A methionine flanked by a phenylalanine and an arginine marked the largely helical binding site on the target, a trigger factor C-terminal domain-containing protein from the Parcubacteria group.

Target sequence: MEDVIATYVAELLTKAGIDALPEEFKKDYLQKLRAEVEQRLGIMALGELDEDGLKKFEQIMRENETPDQKMLLEFFNKEIPDFEAKVKKTLAQFSEEFLSSAAKLMDLKKAE

Starting nanobody: DVQLVESGGGLVQPGGSLRLSCAYSGSLSYPSFLDWYRQAPGKERELVAGISSASNSKADSTNYADSVKGRFTISRDSAKNTVYLQMNSLKPEDTAVYYCNAKEWPFLSVDAYWGQGTQVTVSS

Folding the sequences together gives this model.
């Protein structure tokens, strides 16, 4: 399975100008940023489930020792209307917030 | 990464009680799932009891296998990074290796962590 999130995060680091760092340093930061992106997507997915959908999600996690990616993707596509579009929107919002953080810090420095 | 260490297993007579503990390292992300599984000789590993936390503001959700309902109680002490399984009215069919399992779900991936297991033997 292609890792769309890893590609997304790598491109985001390039836009932020962080890709010039030593490879070991960049690998660690990429892993941390990936985890944050995945957490944001997870929060979105759970927030879009209604109460019945949340009960089904908990049942999947309890009935399976290690639910695989296909099982979870099929579940979310079934239970969340327009799930792929919501994923894309969430990633776009994350990109905007991430890249604007540096700009906001520069604005704060100018105001002092 | 999460490391899990079970303790509290042993030999007990039928009708007796044991309390299993599972200490885990670090903080689990949200939602978190902490489960006890068991595997008897010649059998597949099965879920015994589970506890999950959907949010900081909601009470934990628990689940039990039919074979242990009313006899076993799962509980969690997040301040001590420990989950417990109180086992009462033990039967010979409860004899198994008991494993602690933690799941973190960041999105479409599930990171699962397992302890090494603790032996429970119920025999007269």

All structures and binding outcomes were computational estimates, and none was measured. Numbering ran sequentially along each chain, without an antibody scheme. Each round placed substitutions in the baseline, the best binder so far, and only predicted improvements were carried forward.

## Round 1: W105V, F107E

Both substitutions removed CDR3 rings: Trp105 had touched target Leu46, Phe57, Met61 and Phe76, and Phe107 target Glu38, Leu41 and Phe83. The model expected binding to fall. No reliable pose emerged, so lost hydrophobic burial was only a plausible cause.

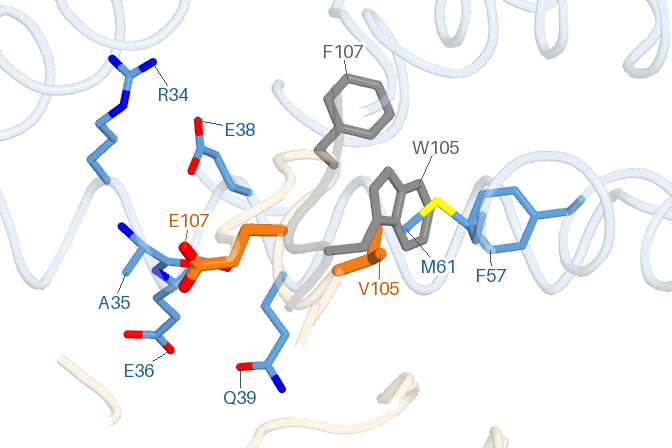
W105V and F107E overlaid on the earlier pose near target Glu38, Phe57 and Met61, with old side chains gray, new ones orange and target residues blue. These views use one predicted model apiece and draw its polar contacts as dashes; some don't hold up in repeat predictions, and the text doesn't count them.

## Round 2: F33L, P106R, A112N

Binder Phe33 had lain against target Phe57, Glu58 and Met61, while Pro106 grazed target Glu38 and Ala112 target Glu65. Modelled association seemed to improve, and all three substitutions entered the baseline. Leu33 kept Met61, Arg106 leaned on Glu38, and Asn112 stayed peripheral. Arginine may have suited its acidic neighbor, but no substitution was isolated.

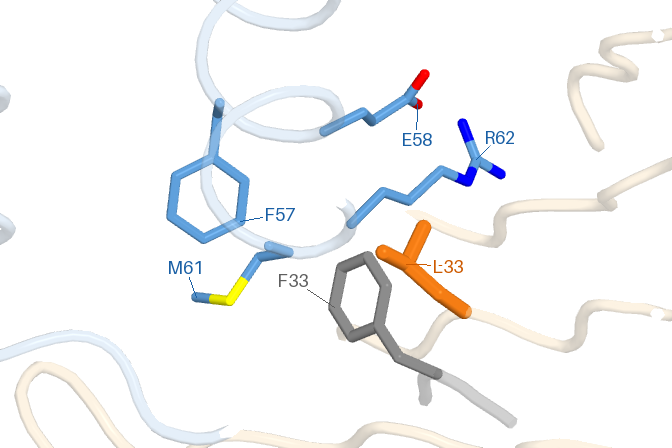
F33L beside target Phe57, Glu58, Met61 and Arg62.

## Round 3: K103N, L108I

In CDR3, Lys103 had contacted target Met61, and Leu108 target Gln69, Leu72 and Leu73. Placed in the baseline, the pair shifted predicted binding unfavorably. Asn103 made no stable contact and Ile108 lost Leu72, suggesting that the shorter or differently branched side chains reached less of the surface.

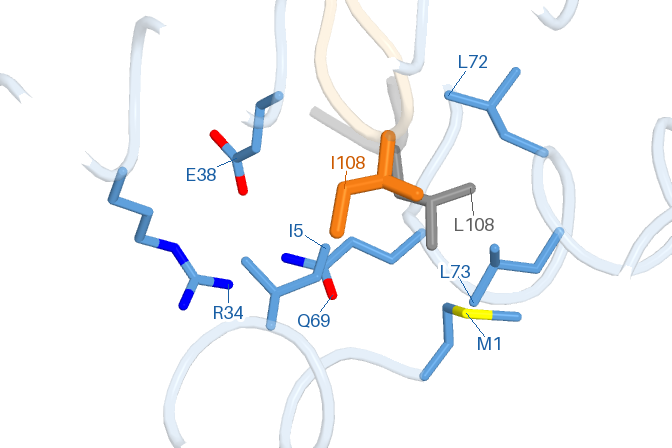
L108I near target Gln69, Leu72 and Leu73.

## Round 4: Y30G

This substitution removed a CDR1 ring that had only brushed target Gln39 and Ile43. The variant was predicted to associate about as readily as the baseline, so Tyr30 stayed. Gly30 still grazed Gln39, and the ring had apparently contributed little.

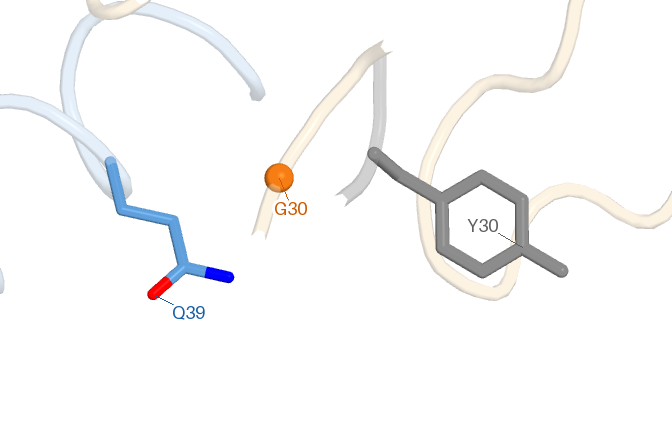
Y30G beside target Gln39.

## Round 5: V110Y

Val110 in CDR3 had rested on target Met61 and Pro67. Computed binding after V110Y remained comparable, and valine stayed. Tyrosine kept both contacts and hydrogen-bonded to the backbone of target Asn64, Glu65 and Thr66. Such bonds may merely have replaced those the loop made with water.

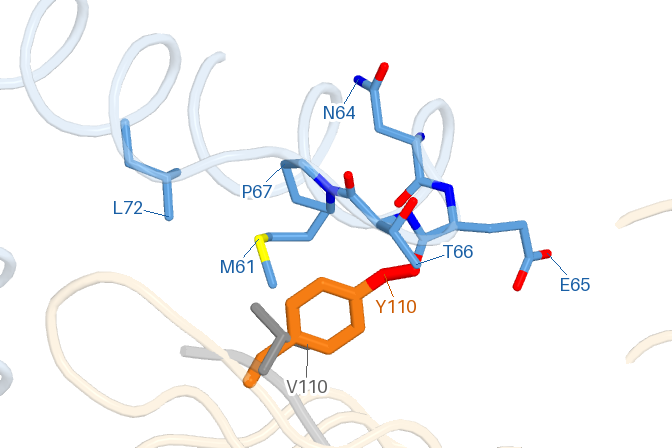
V110Y near target Met61 and the Asn64 to Pro67 loop.

## Round 6: R106N

Arg106 in CDR3 had leaned on target Glu38. For R106N, the model expected binding to hold, and arginine remained. Asparagine made the same contact, suggesting that positive charge was unnecessary here.

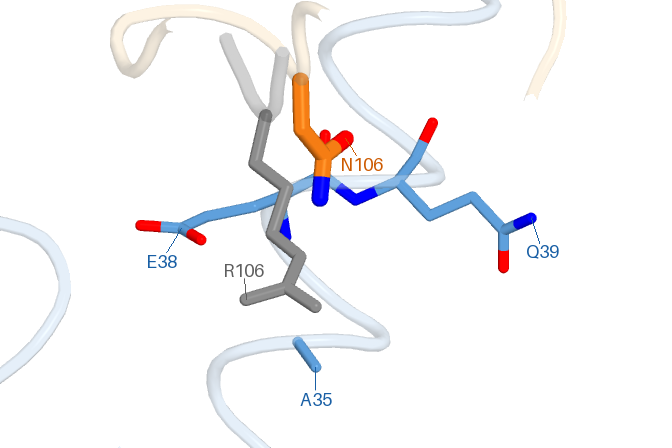
R106N near target Ala35, Glu38 and Gln39.

## Round 7: W105F

Binder Trp105 had sat against target Leu46, Phe57 and Met61. With W105F, modelled association seemed to improve, and phenylalanine was adopted. It gave up Met61 but added target Gly42 and Phe76. The smaller ring perhaps settled better into this hydrophobic patch, given the surrounding loops at that stage.

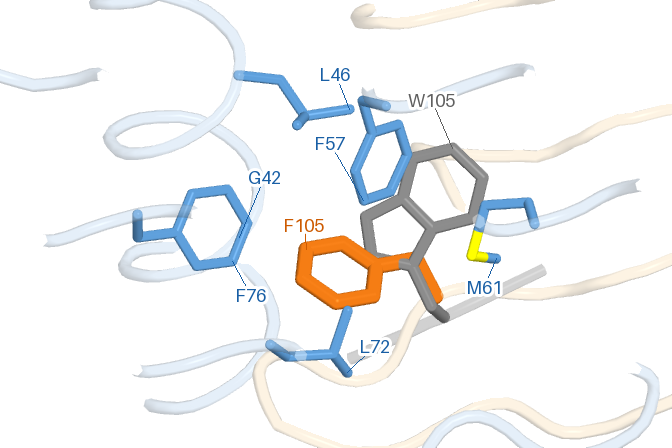
W105F among target Gly42, Leu46, Phe57, Met61 and Phe76.

## Round 8: D35W, A54E, F107I

Asp35 in CDR1 had formed a salt bridge with target Arg62. Ala54 in CDR2 had touched target Leu46, and binder Phe107 target Glu38, Leu41 and Phe83. These substitutions shifted predicted binding very unfavorably.

Trp35 traded the salt bridge for packing, Glu54 approached the like charge of target Glu58, and Ile107 lost Phe83 while gaining other contacts. Any of these could have been costly.

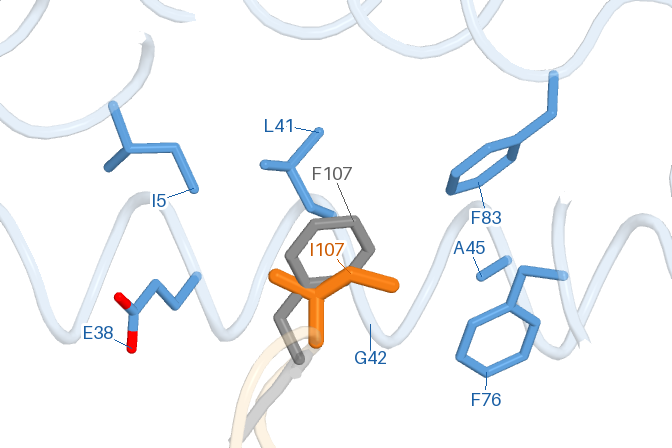
F107I among target Glu38, Leu41, Phe76 and Phe83.

## Round 9: Y30V, P31Y, F105W

In CDR1, Tyr30 had skimmed target Gln39, and Pro31 had met target Gly42 and Leu46. Binder Phe105 had occupied the hydrophobic patch. Predicted binding improved greatly, and all three substitutions were kept.

Val30 lay against target Gln39, Gly42, Ile43 and Leu46, while Tyr31 spanned target Leu46, Leu54, Phe57 and Met61. Trp105 added target Ala45 and Met61. Because tryptophan had trailed phenylalanine when compared alone, the gain probably arose from the reshaped CDR1 or its combination with the larger ring.

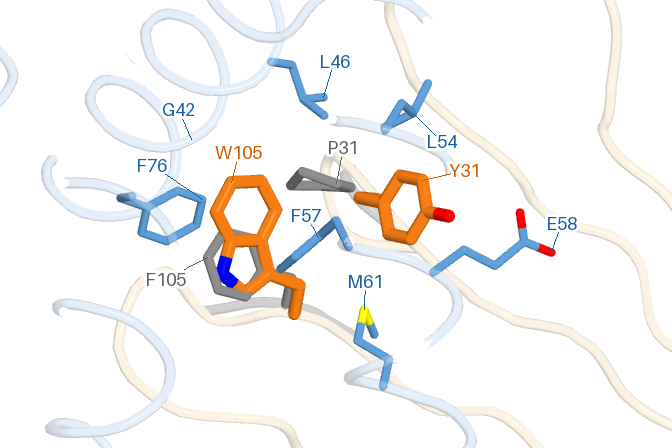
F105W and P31Y near target Leu46, Leu54, Phe57 and Met61.

## Round 10: S52T, E104V

Ser52 in CDR2 had scarcely reached target Glu58, and Glu104 in CDR3 had lacked a steady target partner. The variant was predicted to associate more readily and became the baseline.

Neither new residue gained contacts, so the cause was unclear. Elsewhere, binder Lys58 formed hydrogen bonds to the backbone of target Gly47 and Leu49, possibly reflecting an indirect loop adjustment.

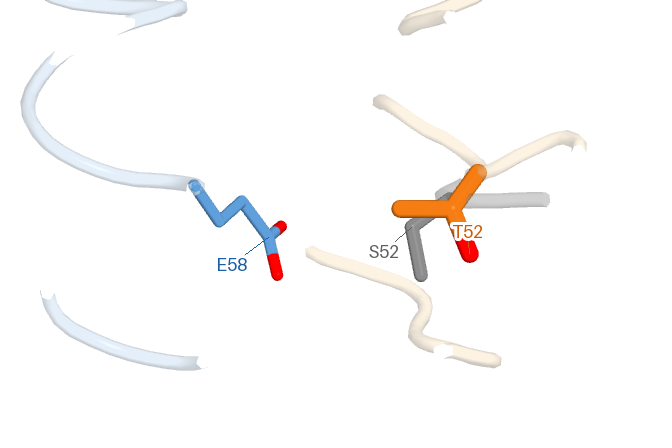
S52T beside target Glu58.

## Round 11: Y31V, A59I, K103L

Binder Tyr31 had covered target Leu46, Phe57 and Met61, and Ala59 in CDR2 target Leu54. Binder Lys103 had hydrogen-bonded to the backbone of target Met61, Arg62 and Asn64. The model expected binding to fall sharply.

Val31 lost Met61, Ile59 kept Leu54, and Leu103 offered only packing. Reduced CDR1 coverage and the missing lysine amine were both plausible causes.

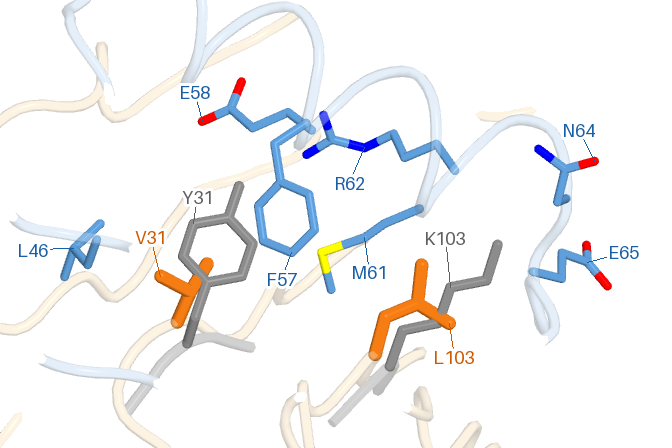
K103L and Y31V near target Leu46, Phe57, Met61 and Arg62.

## Round 12: G50R, N56I, F107Y

In CDR2, Gly50 had grazed target Arg62, and Asn56 target Leu46 and Gly47. Binder Phe107 had nestled against target Leu41, Gly42 and Phe83. Modelled association seemed to deteriorate greatly.

Arg50 lay near Arg62, Ile56 met target Leu46 and Leu54, and Tyr107 exchanged Gly42 for target Ile5. Neighboring positive charges, or a hydroxyl in nonpolar surroundings, may have outweighed the added packing.

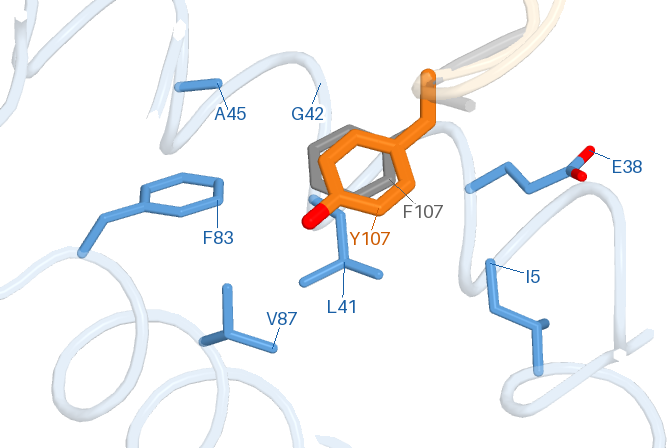
F107Y among target Ile5, Leu41, Gly42 and Phe83.

## Round 13: Y31R, W105L, L108M

Binder Tyr31 and Trp105 had shared target Leu46, Phe57 and Met61, while Leu108 touched target Ile5, Gln69 and Leu73. Together the substitutions shifted computed binding very unfavorably.

Arg31 moved to target Gln39, Gly42 and Ile43, and binder Val30 lost most of its packing. Leu105 lost target Ala45 and Met61, and Met108 lost Ile5. Removing both rings probably left the hydrophobic patch poorly covered.

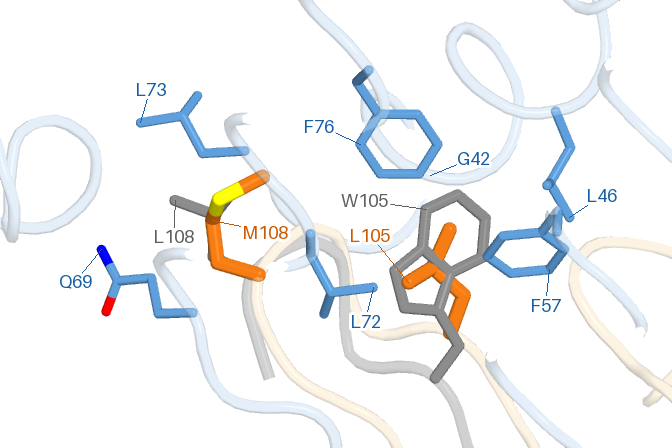
W105L and L108M near target Leu46, Phe57, Leu73 and Phe76.

## Round 14: K58T, L108I

Lys58 in CDR2 had bonded to the backbone of target Leu46, Gly47 and Leu49, and binder Leu108 had met target Ile5, Gln69 and Leu73. The variant was predicted to associate about as readily as the baseline and was not kept.

Thr58 touched only target Leu54, and binder Lys103 also lost its hydrogen bonds. Ile108 added target Asp3 and a backbone bond to Gln69. Either these gains compensated, or the lysine bonds mattered little.

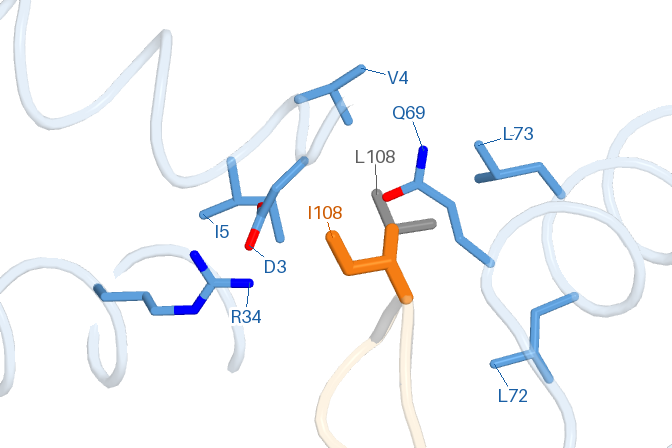
L108I near target Asp3, Ile5, Gln69 and Leu73.

## Round 15: V30M, Y31W, R106P

Binder Val30 had lined the target helix from Gln39 to Leu46, Tyr31 had covered the hydrophobic patch, and Arg106 had brushed target Glu38. Predicted binding deteriorated sharply.

Met30 lost target Gly42 and Ile43, Trp31 added target Glu58, and Pro106 made only glancing contact. Extra bulk may have unsettled CDR1, or proline may have constrained CDR3.

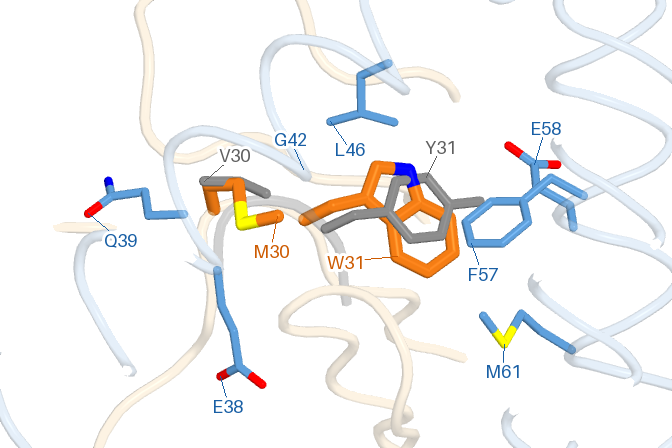
Y31W and V30M near target Gln39, Leu46, Phe57 and Glu58.

## Round 16: L33A, D35R, K103R

Binder Leu33, Asp35 and Lys103 had engaged target Met61 and Arg62 through packing, a salt bridge and backbone hydrogen bonds, respectively. The model expected binding to fall. Ala33 lost steady contact, while both arginines paired with target Glu65. The new salt bridges apparently did not repay the losses around Arg62.

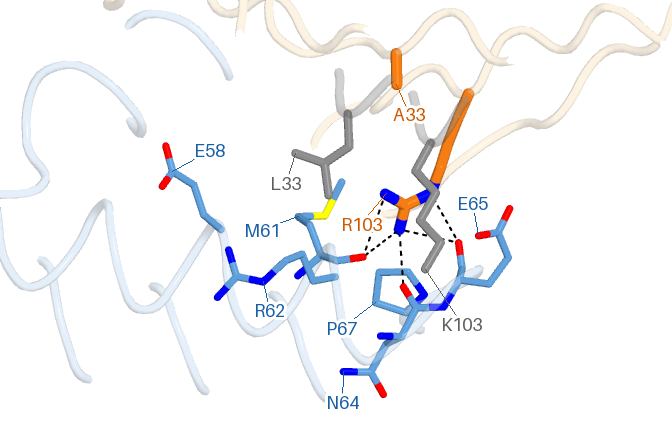
K103R and L33A near target Met61, Arg62 and Glu65.

## Round 17: L33N, L108R, V110P

Binder Leu33 had touched target Met61 and Arg62; Leu108, target Ile5, Gln69 and Leu73; and Val110, target Met61 and Pro67. Modelled association seemed to deteriorate.

Asn33 lost Met61, while Pro110 kept both partners. Arg108 left its patch for a salt bridge with target Glu38, close to positively charged target Arg34. Exchanging leucines for polar residues probably cost useful packing.

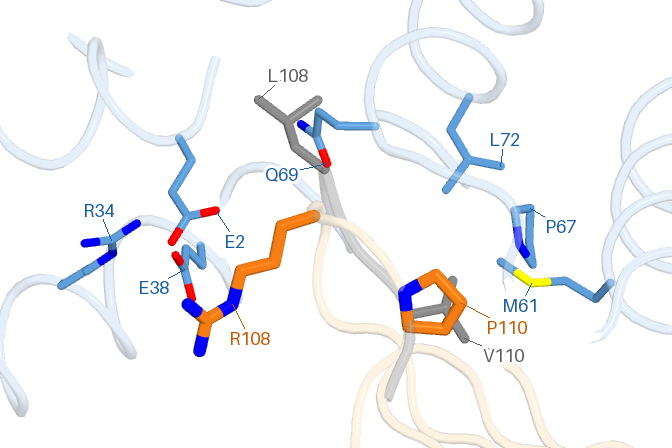
L108R and V110P near target Arg34, Glu38, Met61 and Pro67.

## The resulting design

The best design came from round 10 and was predicted to bind far better than the start. It carried Y30V, P31Y, F33L, S52T, E104V, P106R and A112N.

Final sequence: DVQLVESGGGLVQPGGSLRLSCAYSGSLSVYSLLDWYRQAPGKERELVAGITSASNSKADSTNYADSVKGRFTISRDSAKNTVYLQMNSLKPEDTAVYYCNAKVWRFLSVDNYWGQGTQVTVSS

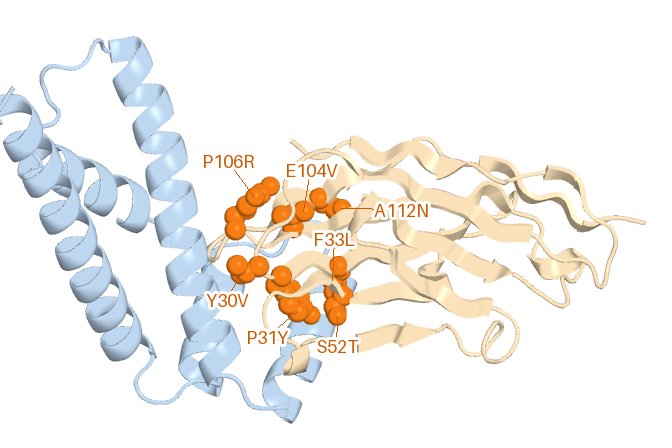
The final complex, with the target pale blue, the binder pale orange and side chains differing from the start as orange spheres.

The predictions favored hydrophobic coverage of target Leu46, Phe57 and Met61 by binder Tyr31 and an aromatic ring at 105, whose preferred size may have depended on CDR1. Around this core, they favored compact Val30, Phe107 against target Leu41 and Phe83, and aliphatic side chains at 33 and 108. At the polar edge, they favored Asp35 opposite target Arg62 and Lys103 near the target backbone. Binder positions 106 and 110 tolerated some change.

Most of these preferences were inferred from grouped substitutions. On that evidence, the predictions favored avoiding nonaromatic residues at 31, 105 and 107, extra bulk at both 30 and 31, like charges near target Glu58 or Arg62, and new salt bridges gained at the expense of hydrophobic packing.